Target, a phasin family protein from Paracoccaceae (possibly a single domain): MSSDSTHPDLIAESARSSDRIIDRLSAQQQETLDRMDIAGQALLDGLTVGQREIADFVAERIRRDIETQKALMACRTLDDLRGLQADFMRNAFDQYFSEMARLLDIGRDVLARSAKPPVP

Starting design, a 64-residue minibinder: DDDDDDIREAVRLFRELIRIDRLLAPLLRALASPGASPEERRRLIEAIPRAFRLMQEIARRISR

A model of the two together, with the target as the first chain:
Amino acid sequence: MSSDSTHPDLIAESARSSDRIIDRLSAQQQETLDRMDIAGQALLDGLTVGQREIADFVAERIRRDIETQKALMACRTLDDLRGLQADFMRNAFDQYFSEMARLLDIGRDVLARSAKPPVP
Amino acid sequence: DDDDDDIREAVRLFRELIRIDRLLAPLLRALASPGASPEERRRLIEAIPRAFRLMQEIARRISR
């Protein structure tokens, strides 16, 4: 359809918005990765205690992947694909970031409850 | 013609993105497995950030 080629300012604005979203997601991912290294022990403790939480998370990711595969079959234009990709990535990284934060919180609670008795 | 090729390539990249997500979530479950050795856990912790970066790169290619 020639609509996209007859409105280059709309295409340019869409590209700039996509770049900004990707840059934000990139920065959030870098921060998450750095925090995983710094809080590695708390994350491992969170994974051990949070087995049910992880199982629910995995099931939700699989369901979202199936829904996205079905939606992908309905895409007809590059703009459809870009919109679906942006929604998928936003949901995926929001869920991964939230899951890591929950596991870190669980791990920190475990460590706090296991605090050693005071040493004289 | 070029649009069809661009759409086909974007679909291929999108399927790869979904494939990585399908592998990444079970890796997190495997990391939490009681049977995982310390060496296996270390490998999984290192793999998760790499998978995130790969998903990010693929998404950038779709947006171009």

The site was a long, mostly helical surface of the target, where hydrophobic residues such as Leu72, Phe88, Met89, Phe93 and Tyr96 lay alongside polar ones such as Arg61, Asp65 and Gln85. The binder's first helix ran from the target's Leu78 to its Gln51, and its second helix lay against the target's Gln85, Met89, Phe93 and Tyr96. All complexes described here were computer models, and the binding outcomes were predicted from them rather than measured.

Each variant carried one edit to the binder and was compared with the running best, initially the starting design. The first, arginine 15 to histidine, was predicted to be neutral. On the first helix, arginine had only grazed the target's Leu72, whereas histidine packed against it. The closer contact brought no evident gain, and the edit was not kept.

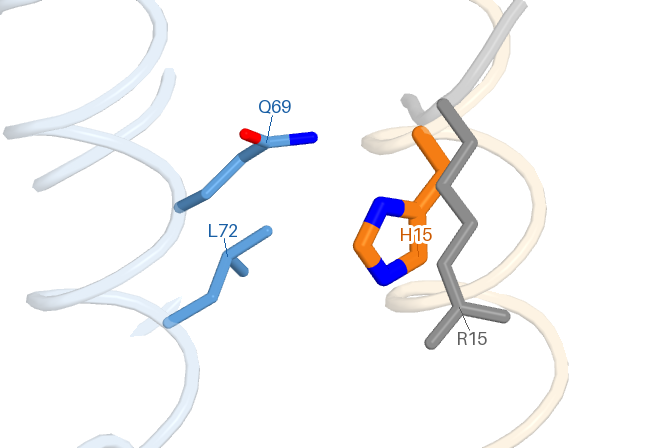
Arginine 15 to histidine beside the target's Gln69 and Leu72, with the old side chain gray, the new one orange and target residues blue. Only one of the repeated predictions is pictured each time, with dashes for its possible hydrogen bonds; the text follows the consensus of the predictions, so the two can differ.

Isoleucine 18 to tyrosine was predicted to be strongly deleterious. Isoleucine had nestled among the target's Asp65, Thr68, Gln69 and Phe88, and with tyrosine the binder could not be placed reliably. The long aromatic side chain was probably too large for that space.

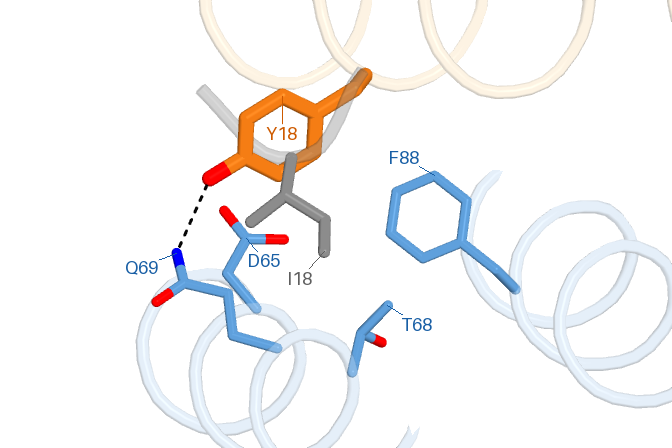
Isoleucine 18 to tyrosine, with the target's Asp65, Thr68, Gln69 and Phe88.

A turn further along, aspartate 21 to glycine was also predicted to be strongly deleterious. Despite lying near the like-charged Asp65 of the target, the aspartate had formed a salt bridge with Arg61, hydrogen-bonded to Tyr96 and rested against Phe88. The variant had no dependable pose. Glycine removed the side chain behind those interactions, and its flexibility may also have weakened the helix.

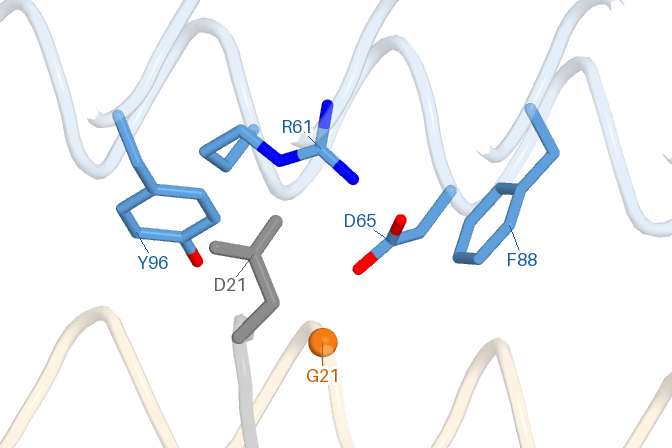
Aspartate 21 to glycine, with the target's Arg61, Asp65, Phe88 and Tyr96.

On the second helix, phenylalanine 52 to tyrosine was predicted to be highly deleterious. Phenylalanine had lain against the target's Phe93 and Tyr96, but tyrosine kept only Phe93, and the binder shifted. The added hydroxyl may have been hard to accommodate in this aromatic patch, since burying a polar group without a partner is costly.

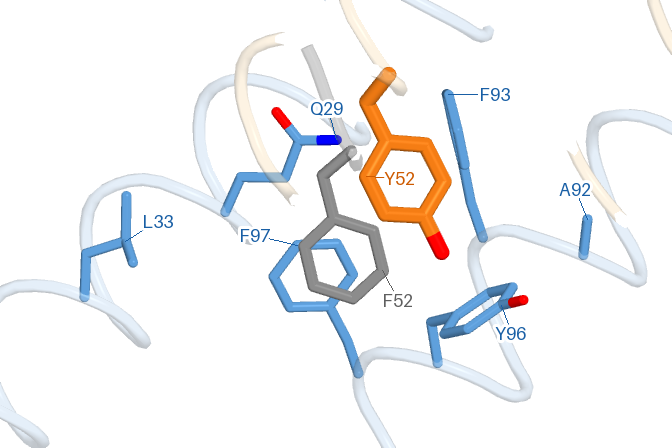
Phenylalanine 52 to tyrosine among target residues including Leu33, Phe93, Tyr96 and Phe97.

Valine 11 to alanine was predicted to be beneficial, and this variant became the running best. Valine had packed against the target's Leu72 and Leu81, which alanine hardly reached. Further along the first helix, the binder's Leu28 gained contact with the target's Leu103, and its Arg29 with Val58. In this background, the smaller, helix-favoring residue may have let the whole helix settle better.

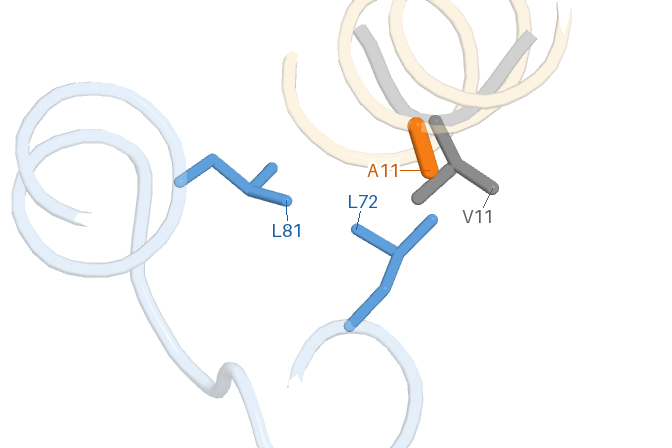
Valine 11 to alanine near the target's Leu72 and Leu81, with the old binder laid onto the new pose.

For phenylalanine 14 to tryptophan, the predicted effect was strongly deleterious. Phenylalanine had occupied a pocket lined by the target's Thr68, Leu72, Leu84, Gln85 and Phe88. No reliable pose emerged with tryptophan, which suggested that the pocket could not take the larger double ring.

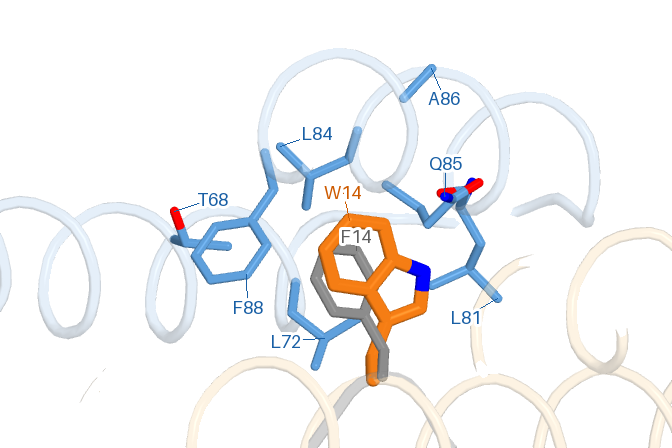
Phenylalanine 14 to tryptophan, laid onto the earlier design's pose, among target residues including Thr68, Leu72, Leu84, Gln85 and Phe88.

Isoleucine 45 to glutamate, on the second helix, was predicted to be severely deleterious. Isoleucine had leaned on the target's Gln29, while glutamate made no lasting contact. The binder moved, its Phe52 losing the target's Phe93 and Tyr96 and its Arg29 losing Val58. Putting a charge in place of this hydrophobic side chain may have disturbed how the second helix sat.

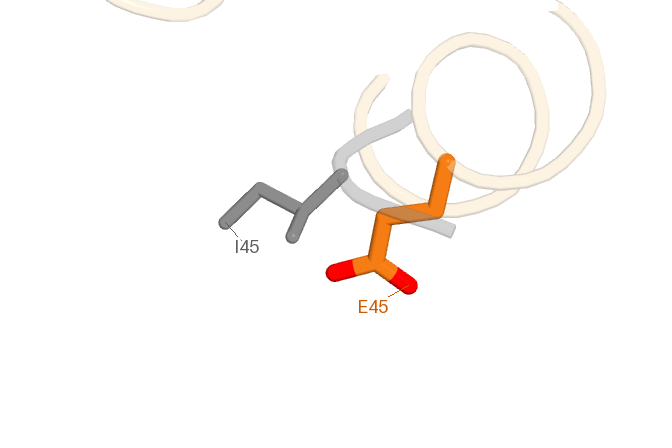
Isoleucine 45 to glutamate, with the old binder laid onto the new pose and no target residue close enough to be drawn.

Phenylalanine 14 to methionine was predicted to be beneficial, and it joined Ala11 in the running best. Methionine gave up the target's Thr68 but kept Leu72, Leu84, Gln85 and Phe88. The binder's Ala10 now reached the target's Leu81, and its Ile62 reached Arg82. Taken with the tryptophan result, this suggested a tight pocket better suited to a slim, flexible hydrophobic chain than to a rigid ring.

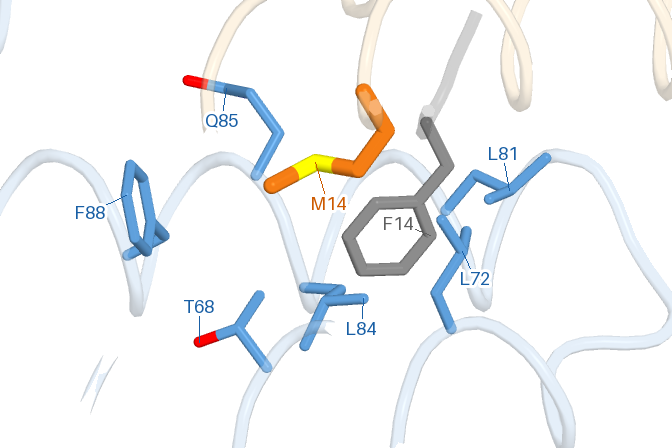
Phenylalanine 14 to methionine, with the target's Thr68, Leu72, Leu81, Leu84, Gln85 and Phe88.

Aspartate 1 to serine was predicted to be neutral and was not carried forward. Neither residue made persistent contact with the target from the binder's N-terminal end. The pose did shift, and the binder's Ala32 gained a backbone hydrogen bond with the target's Gln51, without apparent advantage.

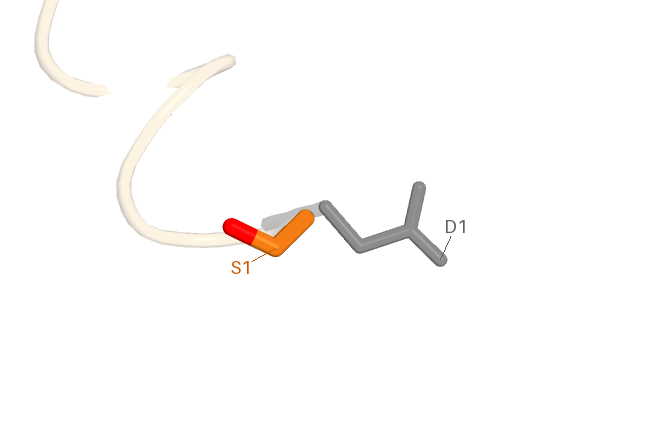
Aspartate 1 to serine, with no target residue close enough to be drawn.

Methionine 55 to valine was predicted to be strongly deleterious. Methionine had extended from the second helix to the target's Met89, and the valine variant could not be positioned with confidence. Valine is shorter and branches next to the backbone, so it may have both fallen short of the target and suited the helix less well.

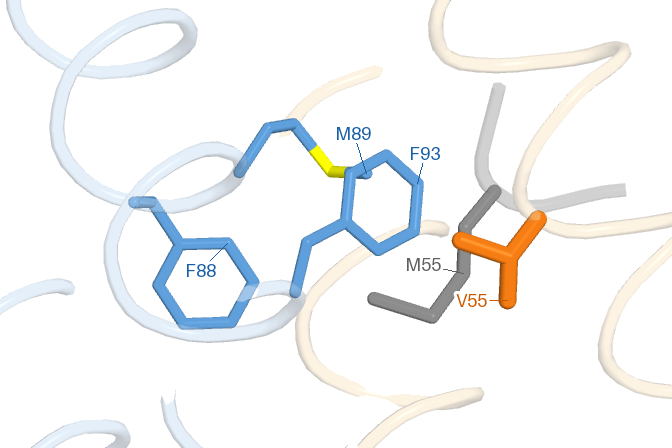
Methionine 55 to valine, with the target's Phe88, Met89 and Phe93.

Arginine 41 to isoleucine, early in the second helix, was likewise predicted to be strongly deleterious. Arginine had only brushed the target's Leu44. In a shifted pose, isoleucine brushed the target's Arg24 instead, and the binder's Leu28 lost the target's Glu99. Such light contacts did not explain the size of the effect.

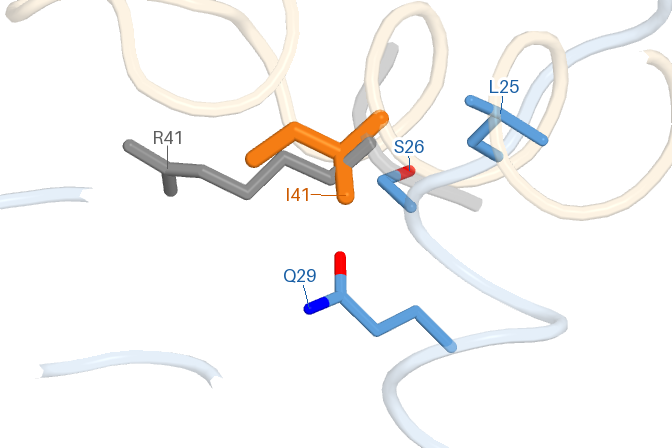
Arginine 41 to isoleucine near the target's Leu25, Ser26 and Gln29, with the old binder laid onto the new pose.

The predicted effect of alanine 11 to proline was deleterious. Alanine had been at the edge of contact with the target's Leu72 and Leu81, and proline packed against Leu81 alone. Proline lacks the backbone amide hydrogen that a helix relies on, so strain in the first helix probably outweighed the closer packing.

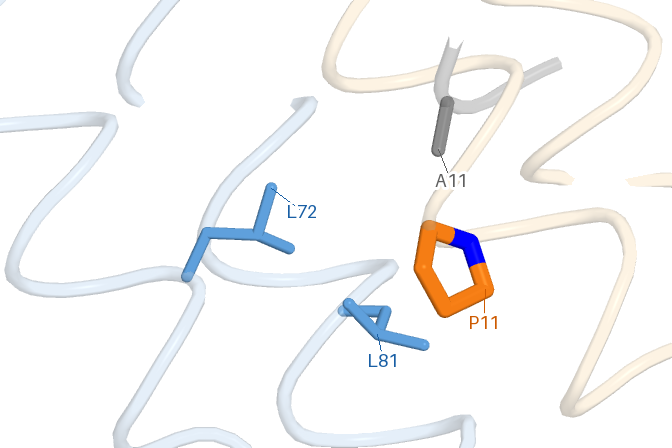
Alanine 11 to proline, with the target's Leu72 and Leu81.

Proline 49 to lysine was predicted to be beneficial, giving a running best with Ala11, Met14 and Lys49. Proline had made no lasting contact, whereas lysine formed a salt bridge with the target's Asp37. The binder's Arg41 also gained a salt bridge with the target's Asp45 and a hydrogen bond to the backbone of Leu44, and the binder's Ala25 packed against the target's Tyr96. The gain could have come from matching this acidic region, from removing a proline from the second helix, or from both.

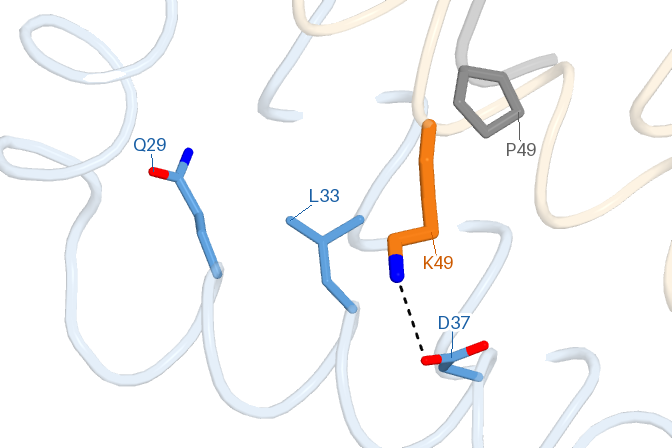
Proline 49 to lysine, with the target's Gln29, Leu33 and Asp37.

Arginine 41 to tyrosine was predicted to be highly deleterious. Tyrosine kept none of arginine's interactions with the target's Leu44 and Asp45. As the pose moved, the binder's Ala11 gained the target's Leu81, but Asp21 lost a backbone hydrogen bond with the target's Tyr96, Ala25 lost packing there, and Leu28 lost Met100. Both uncharged replacements had displaced the binder, so arginine's charge or reach may have helped orient it, even before the salt bridge appeared.

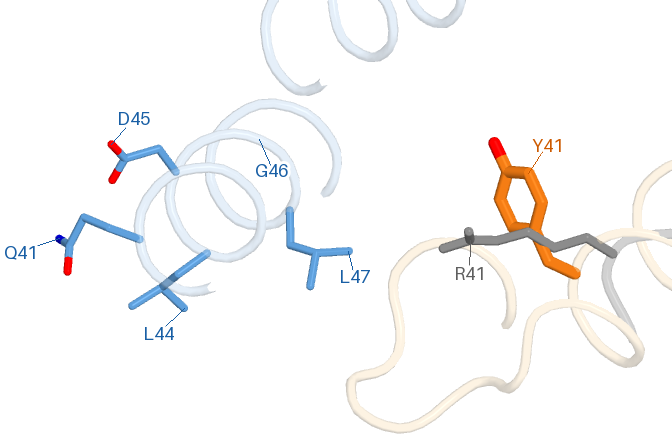
Arginine 41 to tyrosine, with the target's Gln41, Leu44, Asp45, Gly46 and Leu47.

Near the end of the first helix, arginine 29 to phenylalanine was predicted to be deleterious. Arginine had lain across the target's Ile54 and Val58, while phenylalanine reached only Ile54. The binder shifted, bringing its Leu28 onto the target's Tyr96 but pulling its Ala25 away from Arg61 and Tyr96. A long, flexible chain seemed to follow this surface better than a stiff ring.

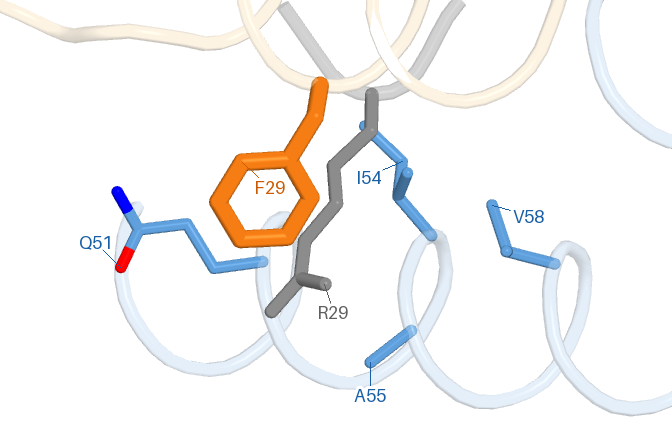
Arginine 29 to phenylalanine, with the target's Gln51, Ile54, Ala55 and Val58.

Glutamate 57 to isoleucine was predicted to be neutral, and the running best stayed as it was. Neither side chain engaged the target consistently from this spot on the second helix. The binder's Lys49 picked up a salt bridge with the target's Asp34, to no clear effect.

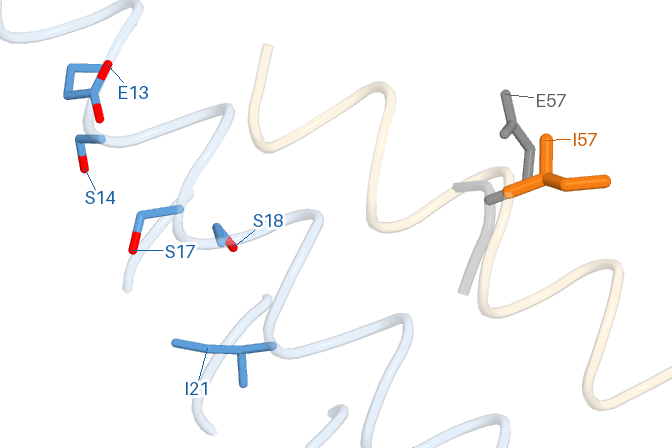
Glutamate 57 to isoleucine, with the target's Glu13, Ser14, Ser17, Ser18 and Ile21.

Alanine 11 to valine, which restored the starting residue, was predicted to be neutral and was not kept. Valine again packed against the target's Leu72 and Leu81, and the binder's Pro34 gained the target's Gln51. In exchange, the binder's Arg15 lost Leu72, Phe52 lost Phe97, and Lys49 lost its salt bridge with Asp37. Alanine's earlier advantage therefore seemed to depend on the background, perhaps on having the bulkier Phe14 a turn away. The result also cautioned against crediting Lys49's benefit to that salt bridge alone.

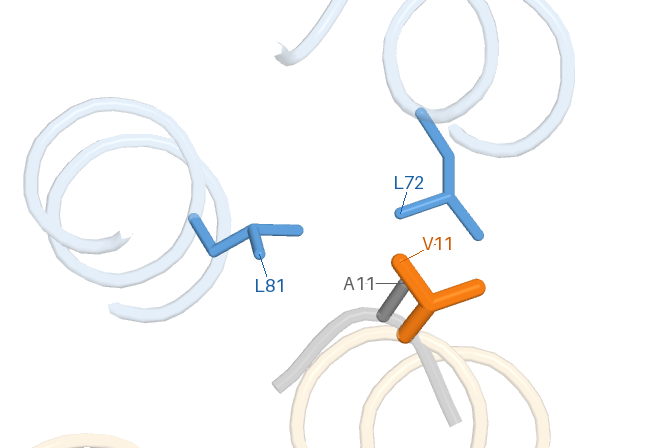
Alanine 11 to valine, with the target's Leu72 and Leu81.

The best design overall combined valine 11 to alanine, phenylalanine 14 to methionine and proline 49 to lysine. It was predicted to be a large improvement on the start, and its interface was modeled with confidence.

Final design: DDDDDDIREAARLMRELIRIDRLLAPLLRALASPGASPEERRRLIEAIKRAFRLMQEIARRISR

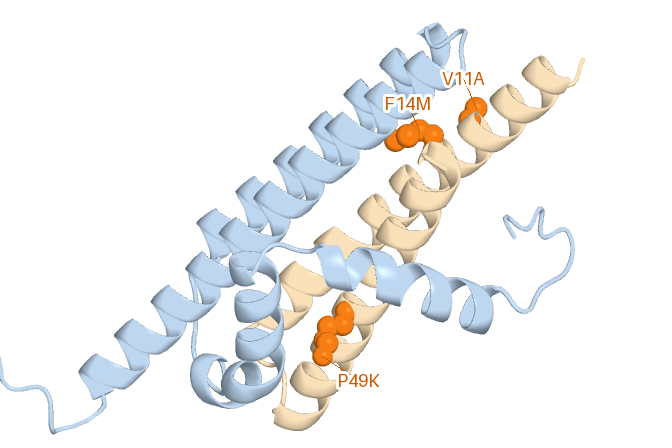
The final complex, with the target pale blue, the binder pale orange and the side chains that differ from the start as orange spheres.

The predictions favored closely fitted hydrophobic side chains at the center of the interface. On the binder's first helix, these were a flexible Met14 between the target's Leu72, Leu84 and Phe88, and a compact Ile18 beside Thr68 and Phe88. On the second, they were Phe52 against the target's Phe93 and Tyr96, and a long Met55 reaching Met89. The binder's Leu28 also packed broadly around the target's Phe57 and Met100, though it was never varied.

Around that core, the predictions favored binder Asp21 facing the target's Arg61 and Tyr96, and the basic Arg41 and Lys49 facing the target's Asp45 and Asp37. They also favored keeping the binder's long Arg29 and hydrophobic Ile45. Position 11 accepted alanine or valine in the final background, and the edits tried at 1, 15 and 57 mattered little. The models disfavored larger rings at 14 and 18, a hydroxyl at 52, valine at 55, phenylalanine at 29, uncharged replacements at 41, a negative charge at 45, glycine at 21, and proline at helical positions 11 and 49.